The target is the anti-sigma factor antagonist from Actinomycetes.

Target sequence: MNLNVSTHAHHAVVRPEGRLTASGAPRLKQAIKKLIDDGNPRIVVDLAQTEFIDSSGLGALIGGLKAARLAEGDLRLAAASDSVKSVLKLTSLDRVLRDHPTVEAAFGDG

Starting nanobody (VHH) binder, numbered sequentially rather than by an antibody scheme: DVQLVESGGGLVQPGGSLRLSCAASGFTFSDAVLGWFRQAPGKEREFIGAIKWSDGSSYYADSEQGRFTISRDNSKNTLYLQMNSLRPEDTAVYYCAKVEVKYDDDGVRLKVKYWGQGTLVTVSS

Predicted structure:
């Protein structure tokens, strides 16, 4: 799993590429923690290049969401594939992890 | 009482196909999550995949390579596992399960609440 990180004026973007599973979830967790510690608590996880997600990957997203909200920000999802959306629906996490069609839309209106 | 009864197991040659069935009863299906597991000789039970009954949303184990498809027939209260391109390594007892999804600060877990009795699939030339 490759991980791309960028910061912008009002949010940061983390893009996991490939399979977000036990082998990659710790790296995603650490990247999110570092962004928050560096003062970027408004985080978009860009799922455009994420081919698969399992329970470990979902755990990284849940933990990141909680950490971002404790820092008075938020964690939002963008560009999830149909397969990733299906996993979110199956686990009922689509109620708490807001998915958006694009990175730009994630924090566009709050 | 929750009942999960698997059927359709048997002997099949490598490269063959088999469809397993799980007749389910004794619970409210709407938001139920059902899944398939297997246990090869000498190994722990291994998750294959799960389906949410209400909308057919499905999730497969990371190790799954697209050879298996989970489906359900609401009119018959039956869960299916379609297995294609079978290999000797697929030899196992296959279990239907009703699961609960749990999550907390550390992650998401599928906790099995009810197991079926299992059906044996043997893939051998």
């Amino acid at each position: 799993m490759n991980l791309n990180v960028s910061t912008h004026a009002h949010h940061a973007v983390v893009r996991p590429e490939g399979r977000l599973t036990a082998s990659g979830a710790p790296r995603l967790k650490q990247a999110i923690k570092k962004l928050i510690d560096d003062g970027n608590p408004r985080i978009v996880v860009d799922l455009a290049q994420t081919e698969f997600i399992d329970s470990s990957g979902l755990g990284a997203l849940i933990g990141g969401l909680k950490a971002a909200r404790l820092a008075e920000g938020d964690l939002r999802l963008a560009a999830a594939s149909d397969s990733v959306k299906s996993v979110l629906k199956l686990t009922s996490l689509d109620r708490v992890l807001r998915d958006h069609p694009t990175v730009e839309a994630a924090f566009g209106d709050g | 009482d929750v009942q999960l009864v698997e059927s359709g197991g048997g002997l099949v040659q490598p490269g063959g196909s088999l469809r397993l069935s799980c007749a389910a009863s004794g619970f409210t299906f709407s938001d139920a999550v059902l899944g398939w597991f297997r246990q090869a000789p000498g190994k722990e039970r291994e998750f294959i995949g799960a389906i949410k009954w209400s909308d057919g949303s499905s999730y497969y184990a990371d190790s799954e390579q697209g050879r298996f498809t989970i489906s359900r027939d609401n009119s018959k209260n039956t869960l299916y596992l379609q297995m294609n391109s079978l290999r000797p390594e697929d030899t196992a007892v296959y279990y239907c399960a009703k699961v609960e999804v749990k999550y907390d600060d550390d992650g998401v877990r599928l906790k099995v609440k009810y197991w079926g009795q299992g059906t044996l699939v043997t893939v051998s030339s």

Every structure described here, and every gain, loss or lack of change in binding, is a computational estimate rather than a measurement.

## Design 1: Tyr103Thr

The starting binder is our first reference. Its Tyr103, in CDR3, rests against the target's Ile62 and Leu93, and this mutation replaces the aromatic side chain with a short threonine. Bearing Tyr103Thr, the binder is predicted to bind the target more strongly, and it becomes the reference.

Thr103 keeps the contact with target Leu93 and gives up the one with Ile62. A smaller residue may simply fit more comfortably here, even though it covers less hydrophobic surface.

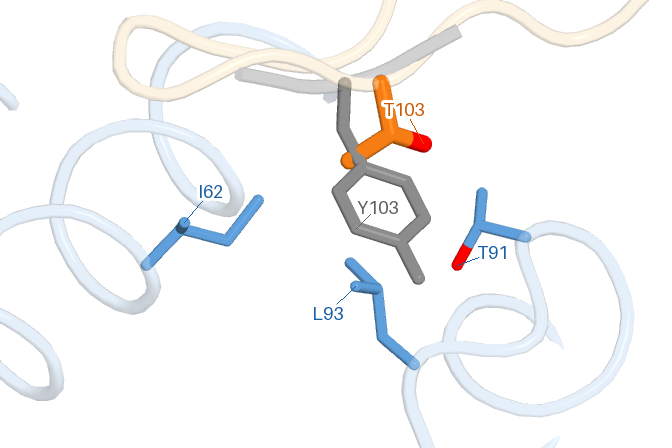
Tyr103Thr, with the old side chain in gray, the new one in orange, and target residues Ile62, Thr91 and Leu93 in blue. Only one of the repeated predictions is pictured each time, with dashes for its possible hydrogen bonds; the text goes by what most predictions agree on, which may be fewer bonds.

## Design 2: Asp106Met

Binder Asp106, also in CDR3, only grazes target Gly59. Methionine trades its negative charge for a flexible, nonpolar chain. In the prediction, Asp106Met appears to have little effect on binding, so the reference is unchanged.

Met106 makes the same glancing contact. Two such different side chains probably behave alike because neither engages much of the target.

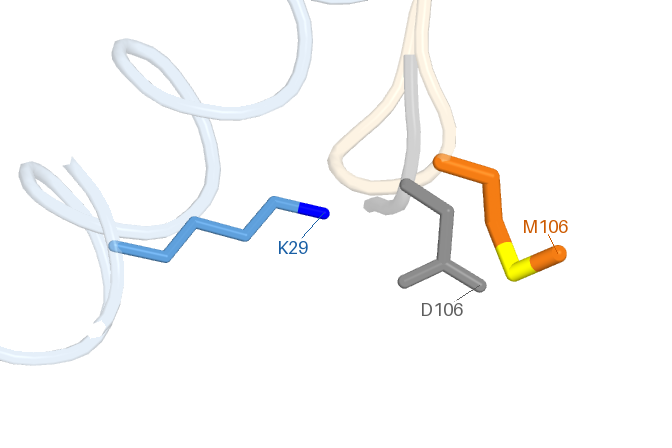
Asp106Met, shown with target Lys29.

## Design 3: Val33Tyr

Val33, in the binder's CDR1, lies against Leu90 on a target helix. Here it becomes a much longer tyrosine. The predicted outcome for Val33Tyr is a large loss of affinity, and the reference keeps its valine.

The variant cannot be placed reliably on the target, so there are no new contacts to interpret. One possibility is that the ring is not accommodated among the binder side chains that surround it in this reference.

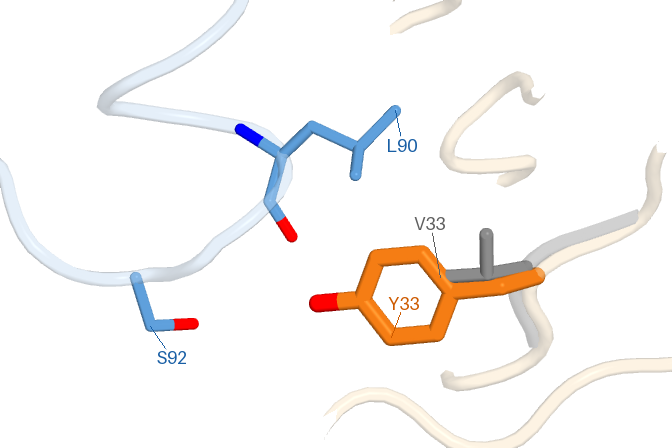
Val33Tyr laid onto the earlier design's pose, with target Leu90 and Ser92.

## Design 4: Ser57Asp

In CDR2, binder Ser57 sits against target Ser86 and Leu90, about one helical turn apart. Aspartate adds a little bulk and a negative charge. The Ser57Asp complex is computed to be far less tight than that of the reference, and the mutation is dropped.

No dependable binding geometry emerges. A plausible cost is that a carboxylate pressed against a leucine must shed water and receives little in return.

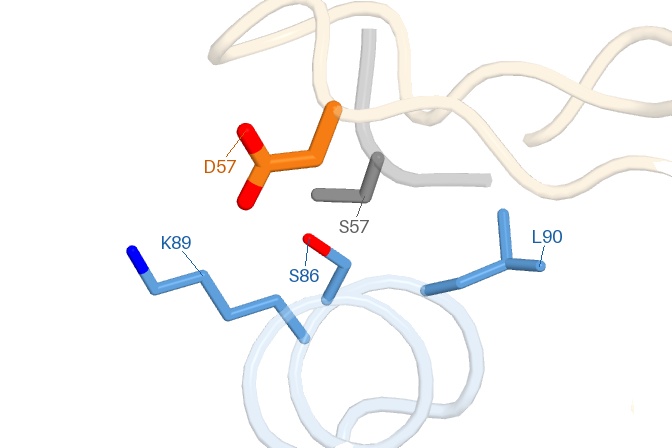
Ser57Asp beside target Ser86, Lys89 and Leu90.

## Design 5: Ser57Tyr

The same binder serine, in contact with target Ser86 and Leu90, now becomes tyrosine, which is uncharged but large. The variant's modelled grip on the target is much looser than before, so Ser57 stays.

Again the bound arrangement is uncertain. Charge cannot account for both results at this position, but both replacements are bigger than serine, which suggests that space against the helix is limited.

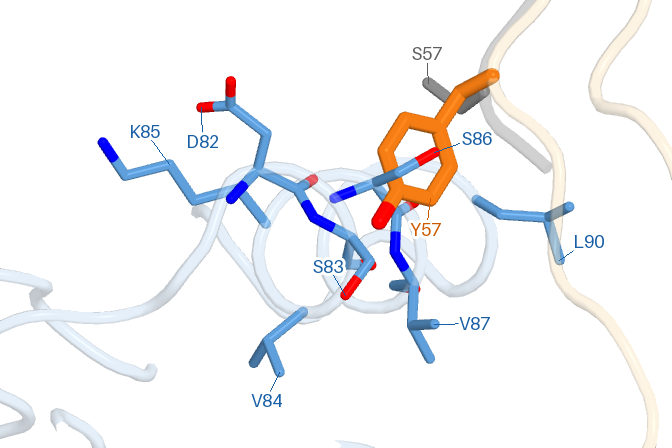
Ser57Tyr superimposed on the earlier design's pose, with target residues Asp82 through Val87 and Leu90.

## Design 6: Gly107Leu

Gly107, in the binder's CDR3, brushes target Ser55 and Gly59. Leucine puts a branched side chain where there was only a hydrogen. With Gly107Leu applied, binding is expected to weaken sharply, and the glycine is retained.

The prediction does not settle on a trustworthy complex. Glycine permits close approach and unusual backbone angles, and the loop may need either property here.

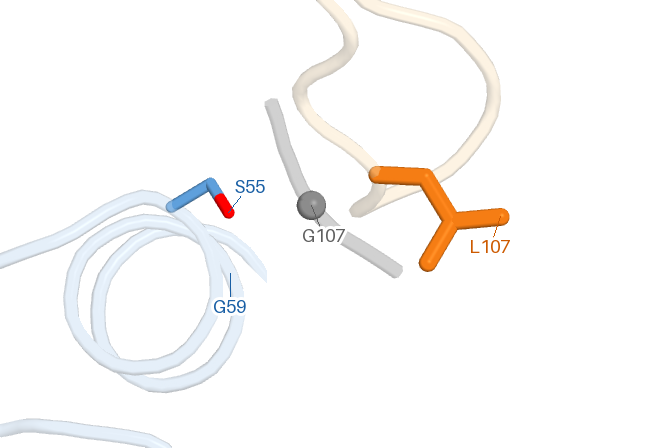
Gly107Leu with target Ser55 and Gly59.

## Design 7: Lys52Ile

Binder Lys52, in CDR2, does two jobs: it donates a hydrogen bond to the backbone of target Lys89 and leans on Leu90. With isoleucine in its place, the binder is predicted to bind far less strongly. The reference keeps Lys52.

The variant's position on the target is unresolved. Isoleucine offers hydrocarbon surface, but its side chain cannot form a hydrogen bond, so the loss of lysine's reach and polar tip is a likely cause.

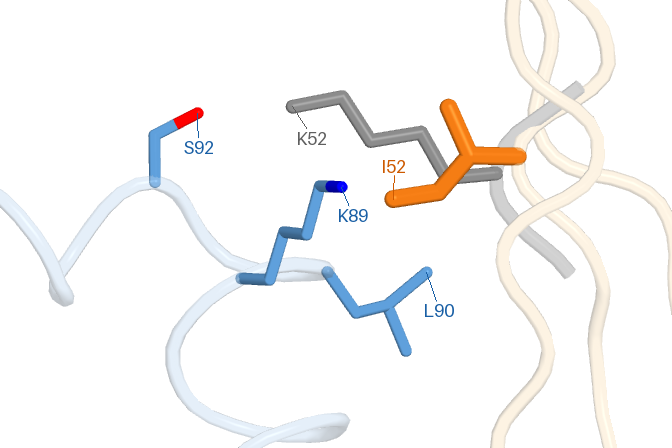
Lys52Ile near target Lys89, Leu90 and Ser92.

## Design 8: Val33Ile

We return to binder Val33 and its contact with target Leu90. Isoleucine keeps the branched, hydrophobic character and adds a single carbon. By computation, Val33Ile appears to impair binding severely, and it is set aside.

There is no reliable structure to explain so large an effect from so small a change. Together with design 3, it suggests that this reference has trouble accommodating extra bulk at position 33.

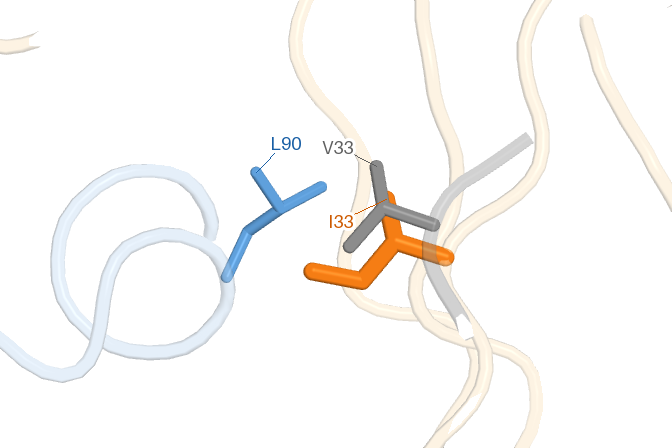
Val33Ile next to target Leu90.

## Design 9: Thr103Ile

Binder Thr103, introduced in design 1, touches target Leu93. Isoleucine branches in the same way but is larger and has no hydroxyl. For Thr103Ile, the prediction is a steep fall in affinity, so threonine remains.

No well-defined complex is obtained. Since both tyrosine and isoleucine fare worse than threonine, the position may prefer a small, polar residue despite its hydrophobic neighbor on the target.

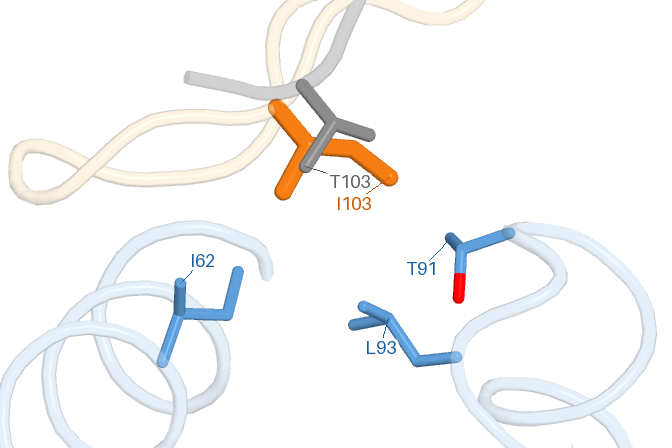
Thr103Ile with target Ile62, Thr91 and Leu93.

## Design 10: Ala50Lys

Ala50, in the binder's CDR2, makes only marginal contact with target Leu90. Lysine replaces its methyl group with a long, positively charged chain. The Ala50Lys complex is predicted to hold together much less tightly than that of the reference, and the mutation is not kept.

Where this variant would sit is unclear. The lysine may crowd the binder residues around target Leu90, or bring a charge into a place with little access to water.

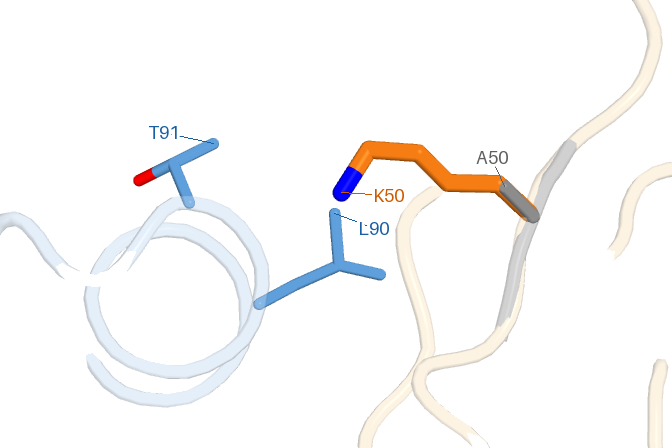
Ala50Lys laid onto the earlier design's pose, with target Leu90 and Thr91.

## Design 11: Lys52Asp

Binder Lys52, which hydrogen bonds to the backbone of target Lys89 and lies against Leu90, is now shortened and reversed in charge. The Lys52Asp variant's computed grip is far looser than before. Lysine again stays.

The complex is too uncertain to inspect. Like isoleucine, a charged aspartate is short and has no side-chain hydrogen to donate to a backbone carbonyl, which supports the idea that this position needs a long donor.

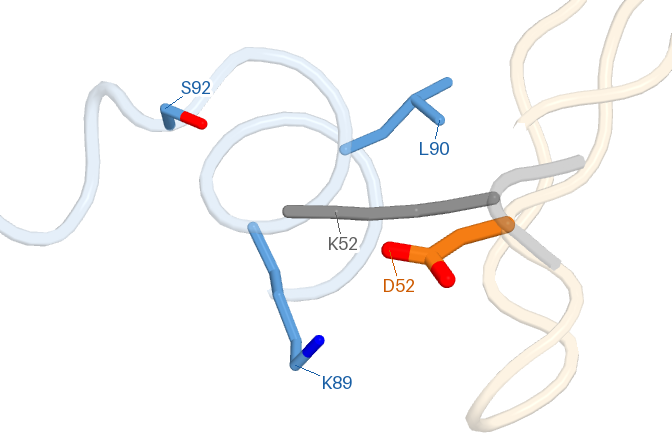
Lys52Asp near target Lys89, Leu90 and Ser92.

## Design 12: Val101Pro

Val101, in the binder's CDR3, rests on target Thr91. Proline is similar in size, but its ring restricts the backbone and removes the amide hydrogen. When Val101Pro is applied, binding is expected to weaken, so the reference stands.

The variant has no reliable placement on the target. We might suspect a change in the shape of CDR3, although no contacts are available to confirm it.

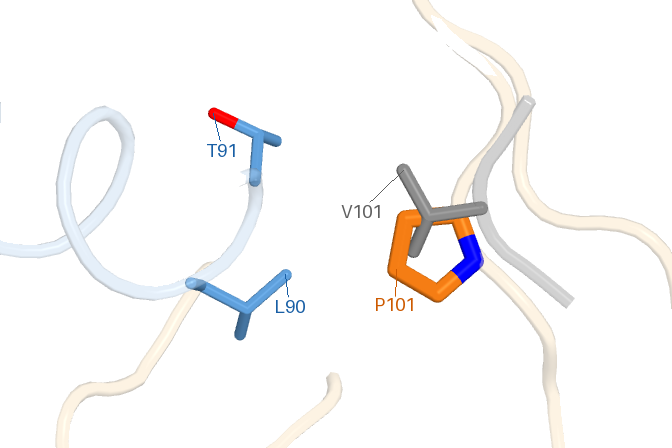
Val101Pro beside target Leu90 and Thr91.

## Design 13: Leu110Phe

Binder Leu110, in CDR3, has no consistent contact with the target. Phenylalanine is also hydrophobic, but flatter and longer. Carrying Leu110Phe, the binder is predicted to bind much more strongly. This design, with Tyr103Thr and Leu110Phe, becomes the reference.

Phe110 reaches target Leu90, which binder Lys52, Ser57 and Tyr59 already contact in the starting design. The ring probably helps enclose that leucine and shield it from water.

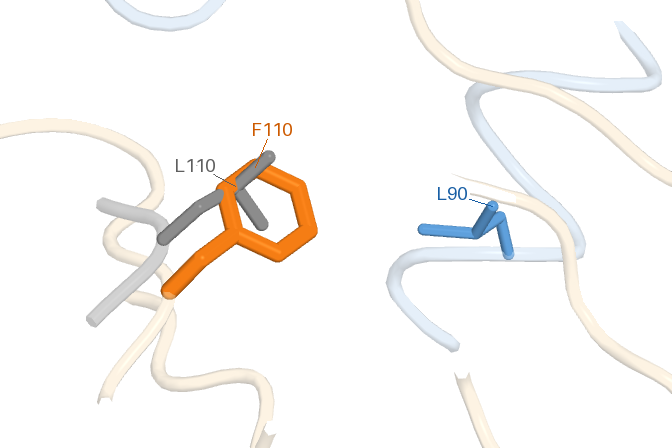
Leu110Phe with target Leu90.

## Design 14: Asp105His

In the new reference, binder Asp105 of CDR3 lies against target Ile62. Histidine replaces its carboxylate with a mostly neutral ring. Asp105His appears to leave predicted binding about the same, and it is not adopted.

His105 only skims target Gly59 and Ile62, and the backbone hydrogen bond from binder Val108 to target Ser55 disappears. The contacts do not explain why these losses cost so little.

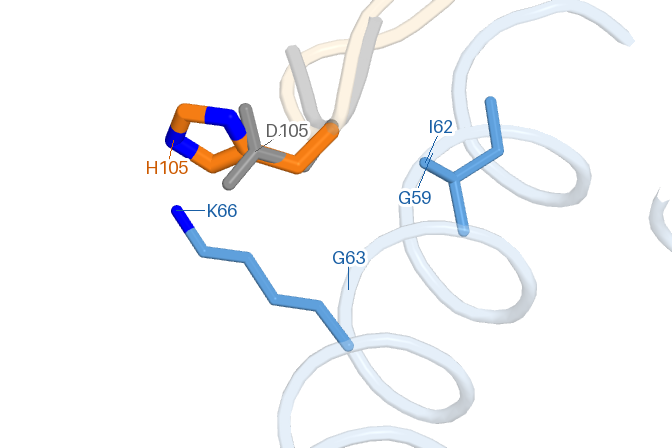
Asp105His with target Gly59, Ile62, Gly63 and Lys66.

## Design 15: Gly107Tyr

Binder Gly107, still lightly touching target Ser55 and Gly59, now becomes tyrosine. The predicted result of Gly107Tyr is a large drop in affinity, and the reference keeps glycine.

For all its size, Tyr107 merely grazes target Gly59. Binder Asp62 gains a hydrogen bond to target Thr21, but in CDR3, Asp105 comes away from target Ile62 and Val108 from target Thr91. Read alongside Gly107Leu, this suggests that a bulky side chain here disturbs how the loop sits.

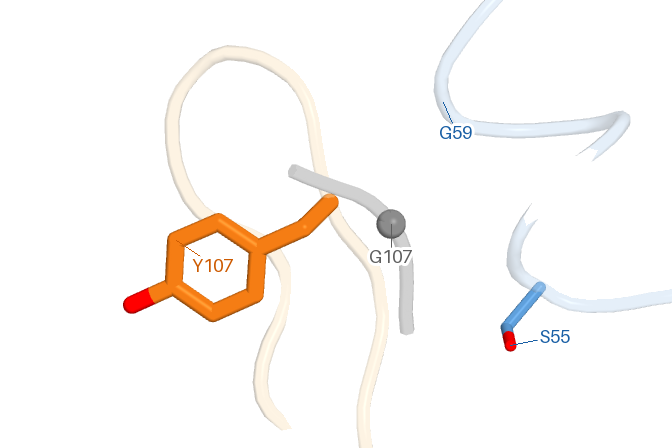
Gly107Tyr with target Ser55 and Gly59.

## Design 16: Thr103Ile

This mutation is tried again, now with Phe110 in the binder. As before, Thr103 starts in contact with target Leu93. The Thr103Ile complex is modelled as less tight than that of the reference, so threonine is kept.

This time the contacts can be read. Ile103 touches both Thr91 and Leu93 of the target, but binder Asp105 loses its contact with target Ile62, and binder Val108 its backbone hydrogen bond to target Ser55. The larger residue seems to gain local packing at the expense of the rest of the loop.

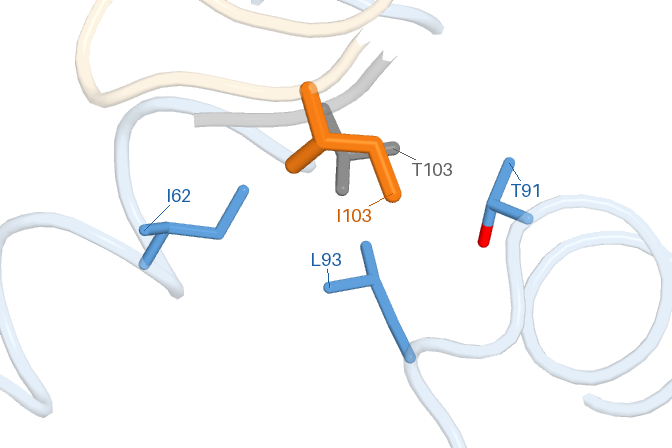
Thr103Ile in the Phe110 binder, with target Ile62, Thr91 and Leu93.

## Design 17: Ser58Arg

Ser58, in the binder's CDR2, hydrogen bonds through its backbone to target Ser86. Arginine brings a long, positively charged side chain. The Ser58Arg variant's predicted grip is about as tight as before, and the reference does not change.

Arg58 makes the same hydrogen bond. Because that interaction uses the main chain, the identity of the side chain probably matters little, in contrast to neighboring Ser57.

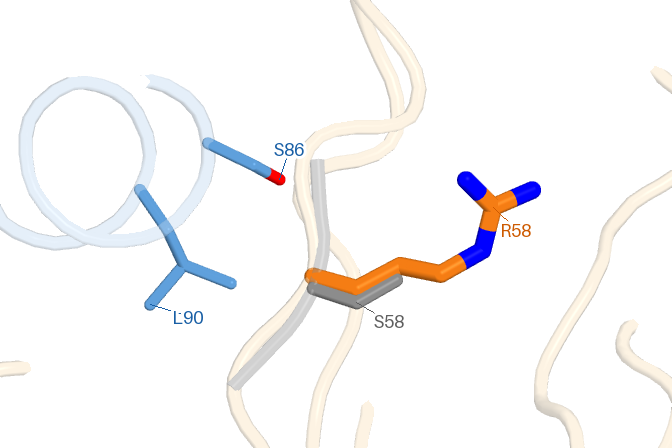
Ser58Arg beside target Ser86 and Leu90.

## Design 18: Asp55Pro

Binder Asp55, in CDR2, makes only slight contact with target Lys89. When it is replaced by proline, binding is expected to weaken greatly. The mutation is discarded.

Pro55 has no lasting contact with the target, but losing so faint a touch hardly explains the outcome. More likely, proline distorts the loop that positions binder Lys52 and Ser57.

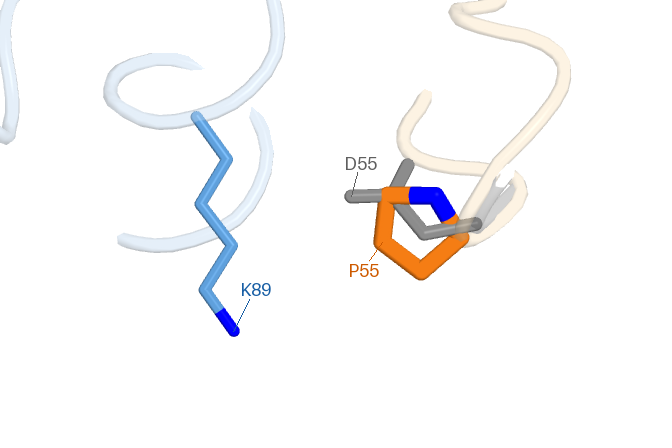
Asp55Pro with target Lys89.

## Design 19: Val33Tyr

The mutation from design 3 is now made in the reference containing Phe110, where binder Val33 no longer touches the target consistently. Bearing Val33Tyr, this binder is predicted to bind more strongly, and it becomes the reference.

Tyr33 rests against target Leu90 and hydrogen bonds to its backbone, a pairing that valine's side chain cannot offer. Elsewhere, binder Ser57 gains contact with target Lys89, while binder Val101 loses contact with target Thr91. Designs 3 and 19 differ only at position 110, so the benefit of tyrosine depends on Leu110Phe. Perhaps the phenylalanine shifts the packing around target Leu90 enough to admit another ring.

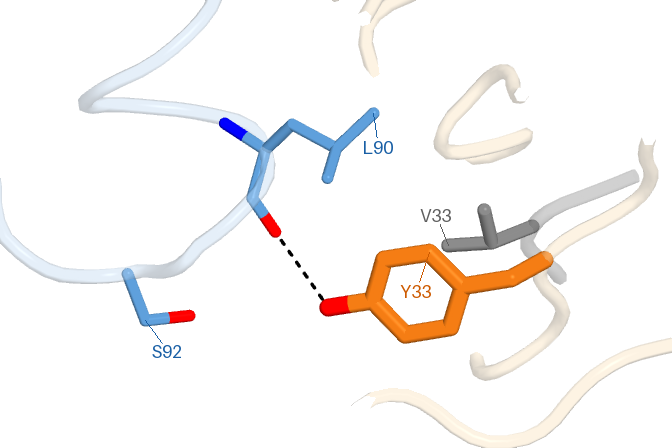
Val33Tyr in the Phe110 binder, with target Leu90 and Ser92.

## The resulting binder

Design 19 is the best overall. It carries Val33Tyr, Tyr103Thr and Leu110Phe, its interface is modelled with confidence, and it is predicted to bind far more strongly than the starting nanobody.

Final sequence: DVQLVESGGGLVQPGGSLRLSCAASGFTFSDAYLGWFRQAPGKEREFIGAIKWSDGSSYYADSEQGRFTISRDNSKNTLYLQMNSLRPEDTAVYYCAKVEVKTDDDGVRFKVKYWGQGTLVTVSS

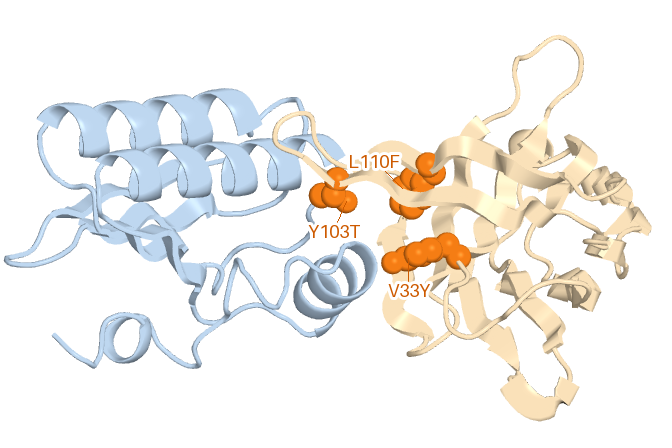
The whole final complex, with the target in pale blue, the binder in pale orange, and the side chains changed by Val33Tyr, Tyr103Thr and Leu110Phe as orange spheres.

## What this target wants from a binder

The predictions favor a binder that surrounds target Leu90 with nonpolar surface and hydrogen bonds to the nearby backbone. In this nanobody, that means phenylalanine at 110, tyrosine at 33 provided Phe110 is present, a long donor such as lysine at 52, and a small serine at 57. Binder Tyr59 also lies against Leu90, along with target Asp54 and Val87, and hydrogen bonds to the backbone of target Ser55.

In CDR3, they favor a compact threonine at 103, against target Thr91 and Leu93, and glycine at 107. Binder Val108 contacts target Ser55, Leu58 and Thr91. Binder Asp105 touches target Ile62 and forms a salt bridge with Lys66 in the final complex, though histidine is tolerated there in design 14. From the framework, Asp62 pairs with target Arg19, and Gln65 rests on target Phe52. Binder positions 59, 62, 65 and 108 are never varied, so their preferences remain untested, while 58 and 106 each accept a very different side chain with little predicted effect.

The predictions argue against bulk at binder positions 57 and 107, isoleucine at 103, lysine at 50, short replacements for Lys52, and proline at 55 or 101. They also disfavor enlarging Val33 while position 110 is still leucine, so those two positions are best chosen together.